Minibinder design against an Actinomycetes reductase

The target was a reductase from Actinomycetes, possibly a single domain of it.

Target sequence: MPCPTGSPSTSDPPARSTARPGPVRHHVRMGPRRVIAQQWVSVDGFASGLTDESEIFSAVDDFGDSERHNQRLLDTVDEVLLGRRTYETFVQYWPTAGDEPMAARVNELPKIVCSGTLDAAPWGDFLAATVVPDAAAHLRDAAGTTLIWGSLHLMTSLWSEGLLDEIELFVAPVTLGAGTPVAPPQHRAQLRLLDSDVWPSGVARLHYKIDTAAGSADST

Starting binder sequence: MERFLKILRKLLKSTDSPKFKELIREFLEWAEKNGDDPEKFEEKKEEIWEFVLIYLNFSFSKKD

Predicted structure:
């Protein structure tokens, strides 16, 4: 009662079953790689004043639109990538913030922590974050959408290496005159506007594609 | 000191997050009782400022 298909077959040379995708036949990209960062910035290009972000945030009277936008943004990403310090701060807040609108999504998303020294990265009662020693190496092999979630240094490092695909700016209605620039120093990049909003608070949201080839010629 | 408290009161009015409002209120109440001690204030300020950055900004601009 052996049930071959009965196909005497012409002796298929590959004895292997290939009925469904094998790794080789399935060079399936799990979705195009897409690395996004979001950053608050002054009109004149600074991510913070000389000490911290208070000069930017104090210029904004209403955060409602950016908060609702961020809830929607989290629905579009597949994982988040954190610097070590960002992880250490976030893990003290989010696992127990269950009544916040973003908390369910923040706690569900796969999280990657960039650290050469951490052995483990627990996340309250949720799935632990994965520790990687090299964010750039992780991102070169990644598929799907990764949100860079702190720090500015991690973001600008990845930007200067051509690994940041998109940047979303929340432009606060203030000039700072000095501080920490949002863009990498001495790094020209052509940007293409993907989407924008201007909110009654005076905040402009500008979402750009970054040309990621080194010294990319903007021929498209 | 007073500039930081002003920022927090502004944030309290400008966010729709109930948990974030609660954290800010707790800090403001603490500061009314303990704001006269500069070293205690700076320590406590640092704690809440990190949470403010988490909620409002996916990317910190300052690195230690």
């Amino acid at each position: 009662m052996p049930c071959p298909t009965g196909s005497p077959s012409t002796s298929d040379p590959p004895a292997r079953s290939t009925a469904r995708p094998g790794p080789v036949r399935h060079h399936v990209r799990m979705g195009p790689r897409r690395v996004i960062a979001q950053q608050w910035v002054s009109v004149d290009g600074f991510a913070s004043g000389l000490t911290d972000e208070s000069e930017i945030f104090s210029a904004v009277d209403d955060f409602g639109d950016s908060e609702r936008h961020n809830q929607r943004l989290l629905d579009t990403v597949d994982e988040v990538l954190l610097g070590r310090r960002t992880y250490e701060t976030f893990v003290q807040y989010w696992p127990t913030a269950g009544d916040e609108p973003m908390a369910a999504r923040v706690n569900e998303l796969p999280k990657i922590v960039c650290s050469g020294t951490l052995d483990a990265a627990p996340w309250g009662d949720f799935l632990a974050a994965t520790v990687v020693p090299d964010a750039a190496a992780h991102l070169r092999d990644a598929a799907g959408t990764t949100l860079i979630w702190g720090s500015l240094h991690l973001m600008t490092s990845l930007w200067s290496e051509g690994l940041l695909d998109e940047i979303e700016l929340f432009v606060a209605p203030v000039t700072l005159g000095a501080g920490t620039p949002v863009a990498p120093p001495q790094h020209r990049a052509q940007l293409r506007l993907l989407d924008s909003d201007v909110w009654p608070s005076g905040v402009a949201r500008l979402h750009y594609k970054i040309d990621t080839a080194a010294g990319s010629a903007d021929s498209t | 000191m007073e500039r930081f408290l002003k920022i927090l009161r502004k944030l309290l009015k400008s966010t729709d997050s109930p948990k974030f409002k609660e954290l800010i209120r707790e800090f403001l109440e603490w500061a009314e009782k303990n704001g006269d001690d500069p070293e205690k204030f700076e320590e406590k300020k640092e704690e809440i400022w990190e949470f403010v950055l988490i909620y409002l900004n996916f990317s910190f601009s300052k690195k230690d």

All structures and binding outcomes here are model predictions, and experiments might show something different.

1. L56V was predicted to be binding-neutral. In the binder's third helix, L56 lay against target F57 and F63 and made a backbone hydrogen bond to target W40. Valine kept these contacts and added packing with W40, so the smaller hydrophobic side chain apparently served equally well. The starting design remained the current lead.

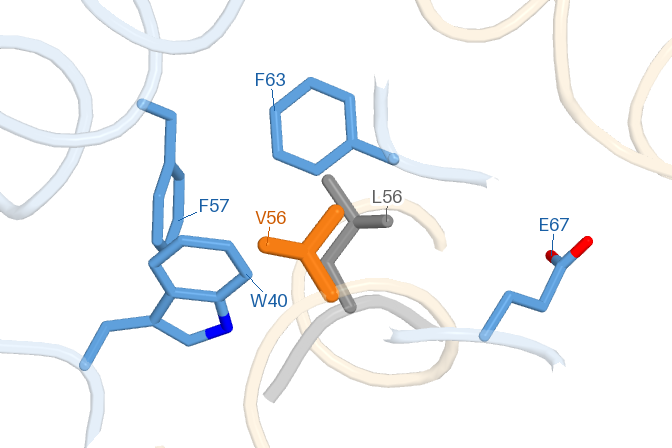
L56V beside target W40, F57, F63 and E67, with the old side chain in gray, the new one in orange and target residues in blue. Only one of the repeated predictions is pictured each time, with dashes for its possible hydrogen bonds; only those that persist from model to model count as bonds in the text.

2. F58Y had a favorable predicted effect on binding. In the binder's C-terminal loop, F58 had rested against target Q38, N70 and W149, with a backbone hydrogen bond to G150. Tyrosine occupied a different site, among target W40, A47, E53 and F57, and hydrogen-bonded to the A47 backbone. That site probably suits a ring with a polar tip, which can both pack and anchor itself. This variant became the current lead.

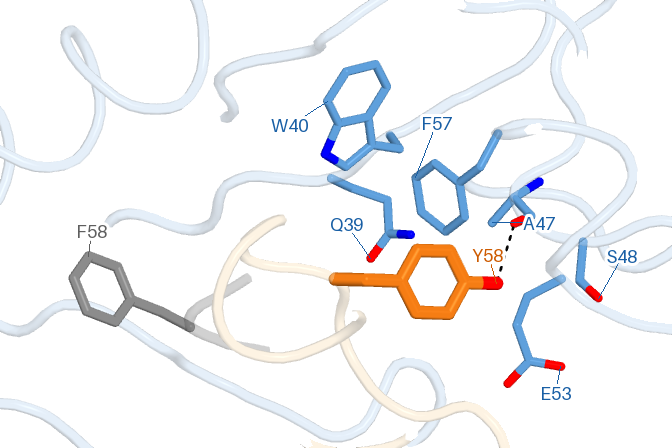
F58Y near target W40, A47, E53 and F57, with the old binder overlaid on the new pose.

3. Against the target, D64S made for an essentially unchanged binder in the predictions. The binder's last residue, D64, had touched target R84 and R85 and hydrogen-bonded to their backbone, whereas serine only grazed R85 and S151. Contacts at the very tip of the chain seemed to be worth little. The mutation was not kept.

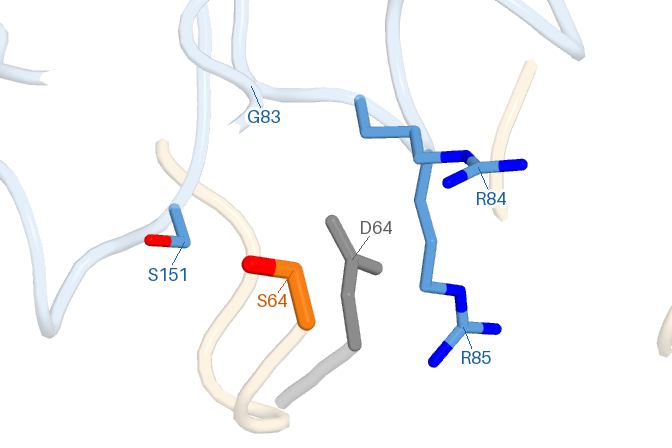
D64S near target G83, R84, R85 and S151.

4. Binding was examined for a variant combining T15N, F51R and L56F, and the computed result was a loss relative to the current lead. Binder T15, in the loop after the first helix, had hydrogen-bonded to target E67. In the third helix, F51 had lain against target T89 and Y93, and L56 against F57 and F63. The variant could not be placed reliably, so its contacts are unknown. A charge replacing a packed ring, or extra bulk at 56, may have hurt, but no single mutation can be blamed. All three were dropped.

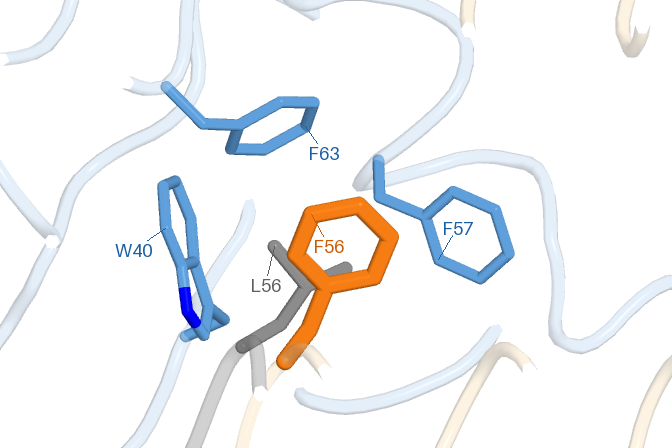
L56F with target W40, F57 and F63.

5. With K63L present, the binder's hold on the target was expected to stay about the same. K63, near the end of the binder's tail, had no consistent partner. Leucine reached target H153, while binder S14 lost its packing with target F63. Any benefit from the new contact was apparently small or offset, and the current lead stood.

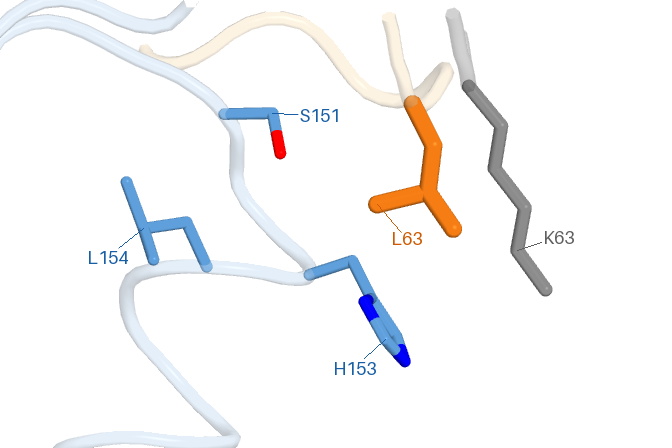
K63L near target S151, H153 and L154.

6. I54L was neutral for predicted binding. From the binder's third helix, isoleucine met target T89, F90 and W94, while leucine retained only F90. Binder S61 picked up packing with target L152, which may have compensated. This largely aromatic patch tolerated either isomer, and I54 stayed.

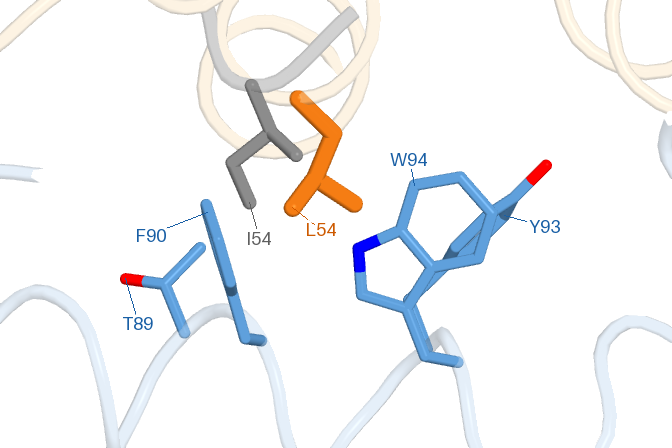
I54L facing target T89, F90, Y93 and W94.

7. R3L, P18S and N57Y together were computed to be unfavorable. Binder R3, in the first helix, had lain along target S54, E55 and S58, and P18, in the second, had only skimmed D99, E100 and P101. N57, at the start of the binder's tail, had packed and hydrogen-bonded with target Q38 and W149. No trustworthy pose emerged for the variant. Tyrosine may have been too large for position 57, but the other mutations could equally be responsible. None was carried forward.

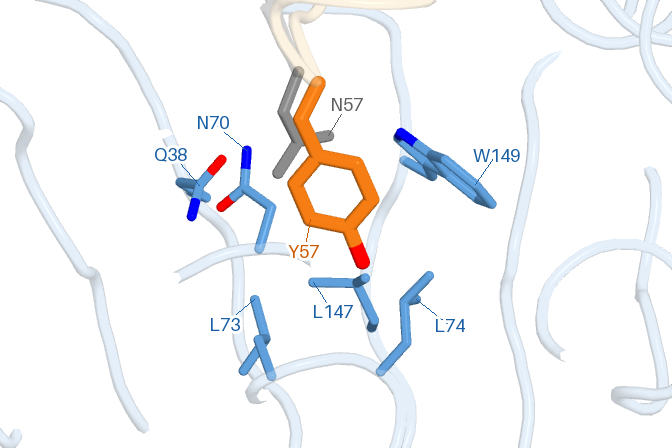
N57Y with target Q38, N70, L73, L74, L147 and W149.

8. K62Y made for a binder predicted to be no better or worse against the target. Lysine at this tail position had just brushed target S151, and tyrosine just brushed R85. Neither was really engaged, so the ring presumably had little to contribute. The current lead kept K62.

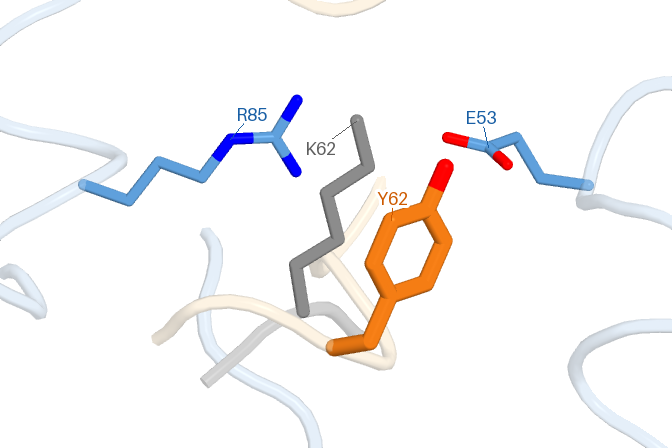
K62Y near target E53 and R85.

9. For the D16S variant, modelled binding showed a gain over the current lead. In the loop between the binder's first two helices, D16 had formed a salt bridge with target R68 but also sat close to the like-charged E67. Serine kept the backbone hydrogen bond to E67 and removed both charge interactions, and binder F60 gained packing with target T89. Relief of the repulsion probably outweighed the lost salt bridge. D16S was carried forward.

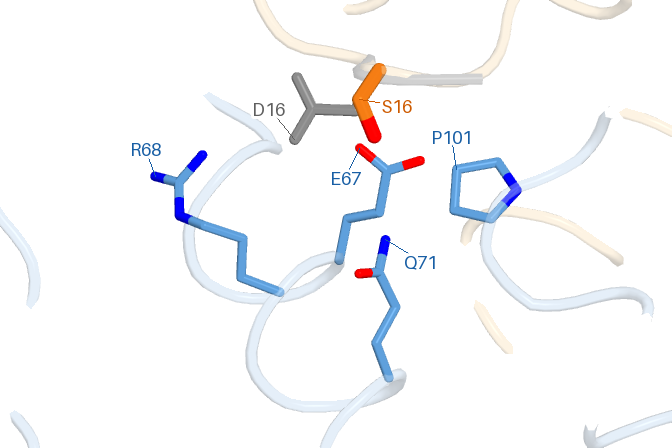
D16S near target E67, R68, Q71 and P101.

10. With the reversion Y58F, the binder's hold was predicted to loosen. The ring left target W40, A47, E53 and F57, giving up the hydrogen bond to A47, and settled among Q38, N70, L73, L74, L147 and W149, with a backbone hydrogen bond to G150. Binder N57 lost its hydrogen bonds to target Q38 and W149, and binder W49 lost its bond to target E53. Despite the broad hydrophobic contact available to phenylalanine, the comparison again favored tyrosine, likely because its hydroxyl secures the other arrangement. Y58 stayed.

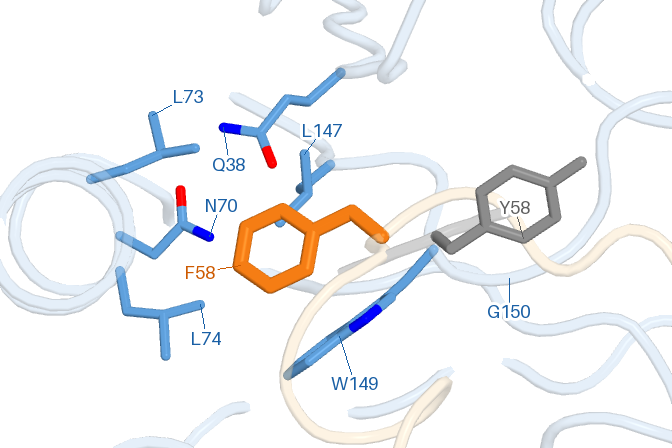
Y58F near target Q38, N70, L73, L74, L147, W149 and G150, with the old binder overlaid on the new pose.

11. N57G was a predicted gain for binding. It removed the asparagine's hydrogen bonds to target Q38 and W149, leaving only glancing contact with Q38, Q39, W40 and N70. Elsewhere, binder F51 gained packing with target T89 and F90 and binder F20 a backbone hydrogen bond to target Y93, although binder I54 lost contact with target W94. The local contacts do not explain the gain. Glycine may have let the chain turn more easily out of the third helix. This variant became the current lead.

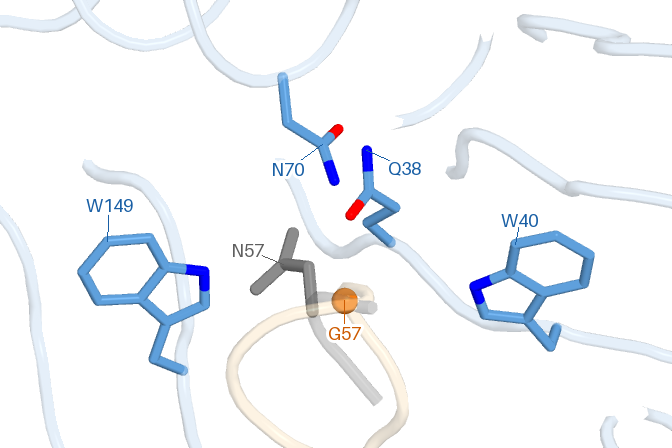
N57G near target Q38, W40, N70 and W149.

12. D64S, tried again on the newer lead, had no appreciable computed effect. Aspartate and serine each made only marginal contact with target R85. A new backbone hydrogen bond between binder F60 and target G150 brought no evident benefit, and the mutation was again set aside.

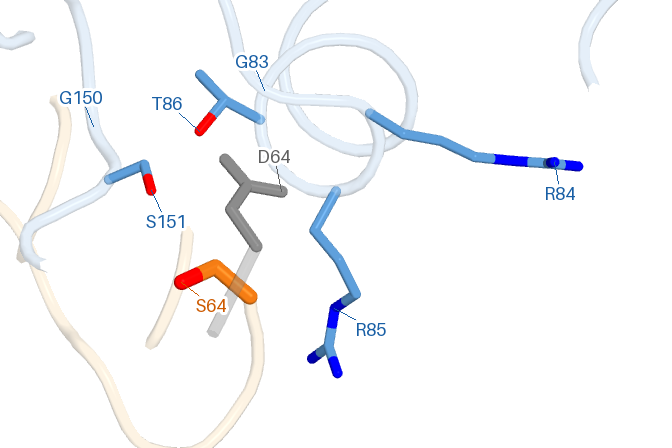
D64S near target R84, R85, T86, G150 and S151.

13. Against the target, F20M, F60S and K63L together made for a better predicted binder. In the binder's second helix, methionine packed against target Y93, replacing the backbone hydrogen bond made by F20. In the tail, S60 kept the backbone hydrogen bond to target L152 and added one to G150. K63 had hardly reached the target, but L63 rested on target T86 and hydrogen-bonded through its backbone to T86 and S151. Binder K45 also gained a salt bridge with target D52. A smaller residue at 60 may have let the tail lie closer, but the credit cannot be divided, and K63L alone had been neutral on an earlier lead. All three were kept.

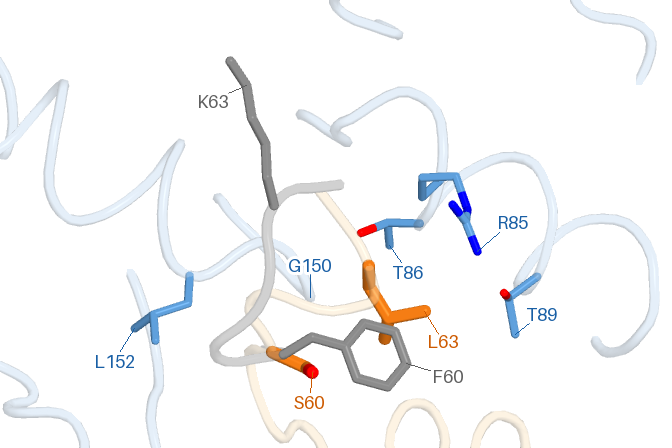
K63L and F60S near target R85, T86, T89, G150 and L152, with the old binder overlaid on the new pose.

14. The K62E variant showed a loss in modelled binding relative to the current lead. By now, binder K62 formed a salt bridge with target E53. Glutamate paired with target R85 instead, while binder S59 and S60 lost their hydrogen bonds to the backbone of target Q38 and G150, respectively. The charge reversal probably drew the tail out of position. This would fit the neutral K62Y result, obtained when the lysine had no such partner. K62 was retained.

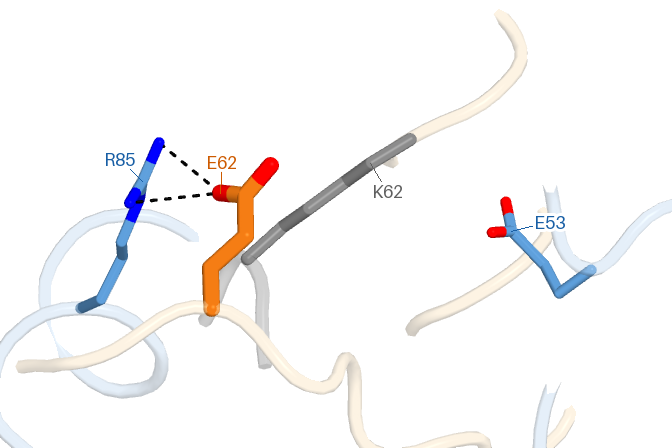
K62E with target E53 and R85.

15. With E47K, L53Y and D64S all present, the binder's hold was expected to tighten. In the third helix, position 47 had no consistent target contact before or after, and Y53 only grazed target G150, whereas L53 had lain against target E53 and F57. S64 gave up the aspartate's hydrogen bonds to the backbone of target L152 and H153. New packing appeared elsewhere: binder F4 with target S54, binder I54 with target W94, and binder Y58 with target I56. The mutated residues' own contacts do not account for the improvement. A shift in seating or the more positive charge, on a target site rich in acidic residues, might have helped. The three mutations entered the current lead together.

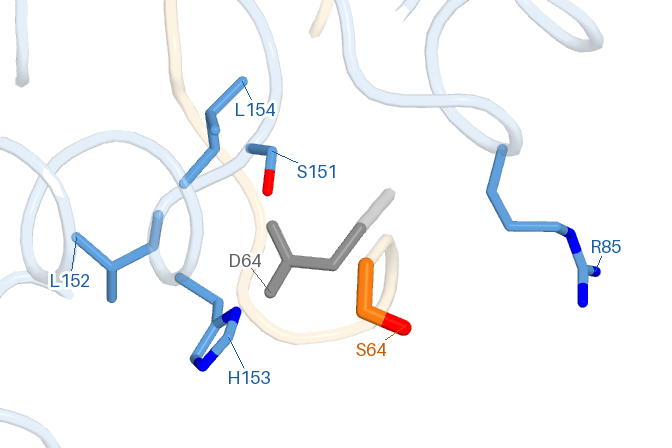
D64S near target R85, S151, L152, H153 and L154.

16. W49F was a large loss for predicted binding. From the binder's third helix, tryptophan had covered target E53, S54 and F57 and hydrogen-bonded to E53. Phenylalanine kept S54 and F57 but lost E53 altogether, and binder K19 lost its contacts with target T96 and A97. The indole probably mattered both for its size and for its NH donor, which phenylalanine lacks. W49 stayed.

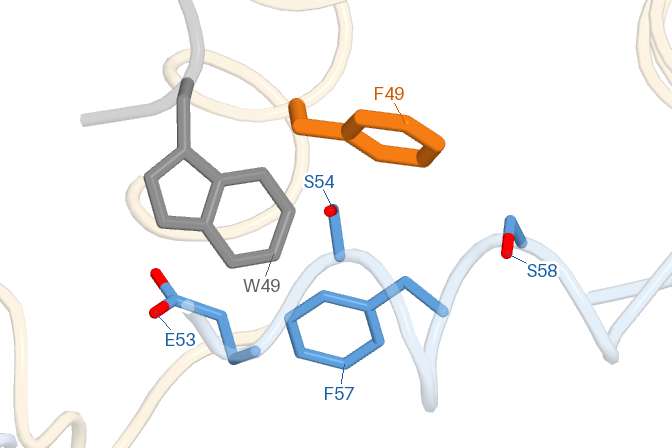
W49F beside target E53, S54, F57 and S58.

17. E50D had essentially no effect on computed binding. In the third helix, glutamate had only skimmed target T89, while aspartate formed a salt bridge with target R85. Binder L63, however, lost its packing with target R85 and T86 and its backbone hydrogen bond to S151. The changes may have cancelled out, and the mutation was not kept.

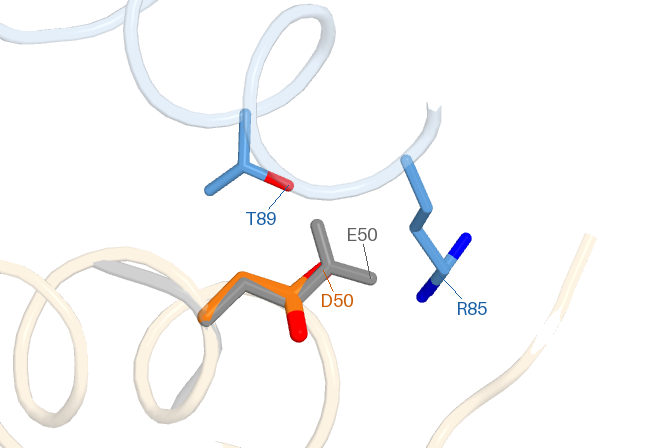
E50D near target R85 and T89.

The best design overall came from variant 15 and carried D16S, F20M, E47K, L53Y, N57G, F58Y, F60S, K63L and D64S. Its predicted binding was far better than that of the starting design, and its interface was modelled with confidence.

Final binder sequence: MERFLKILRKLLKSTSSPKMKELIREFLEWAEKNGDDPEKFEEKKEKIWEFVYIYLGYSSSKLS

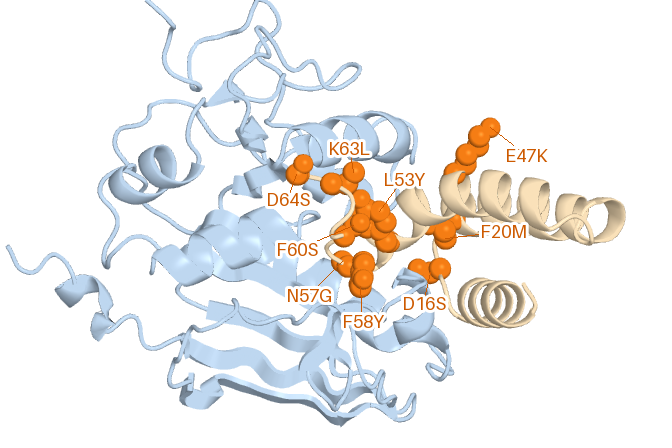
The final complex, with the target in pale blue, the binder in pale orange and side chains that differ from the start as orange spheres.

For this target, the predictions favor two aromatic anchors that also donate hydrogen bonds: tryptophan at binder position 49, bonded to target E53, and tyrosine at 58, lying by target W40 and F57 and bonded to the A47 backbone. Phenylalanine did worse at both, especially at 49.

Around these anchors, the favored design covered two hydrophobic patches. Binder I7, L11 and L56 met target F57 and F63, while binder M20, L23, F51, I54 and Y55 met the surface around target F90, Y93 and W94. Valine at 56 and leucine at 54 were tolerated, but most of these positions were never varied alone.

The predictions also favor a neutral polar residue at binder position 16, beside target E67, and glycine at 57. In the best model, small serines at 59 to 61 hydrogen-bonded to target Q39, E53, G150 and L152, and lysines at 10 and 45 paired with target D61 and D52. Position 64 appeared permissive. The choices to avoid are an acid at 16, an acid at 62 once the tail lies near target E53, and the loss of either anchor's hydrogen bond donor. Arginine at 51, phenylalanine at 56 and tyrosine at 57 deserve caution, though each was tried only within an unfavorable combination.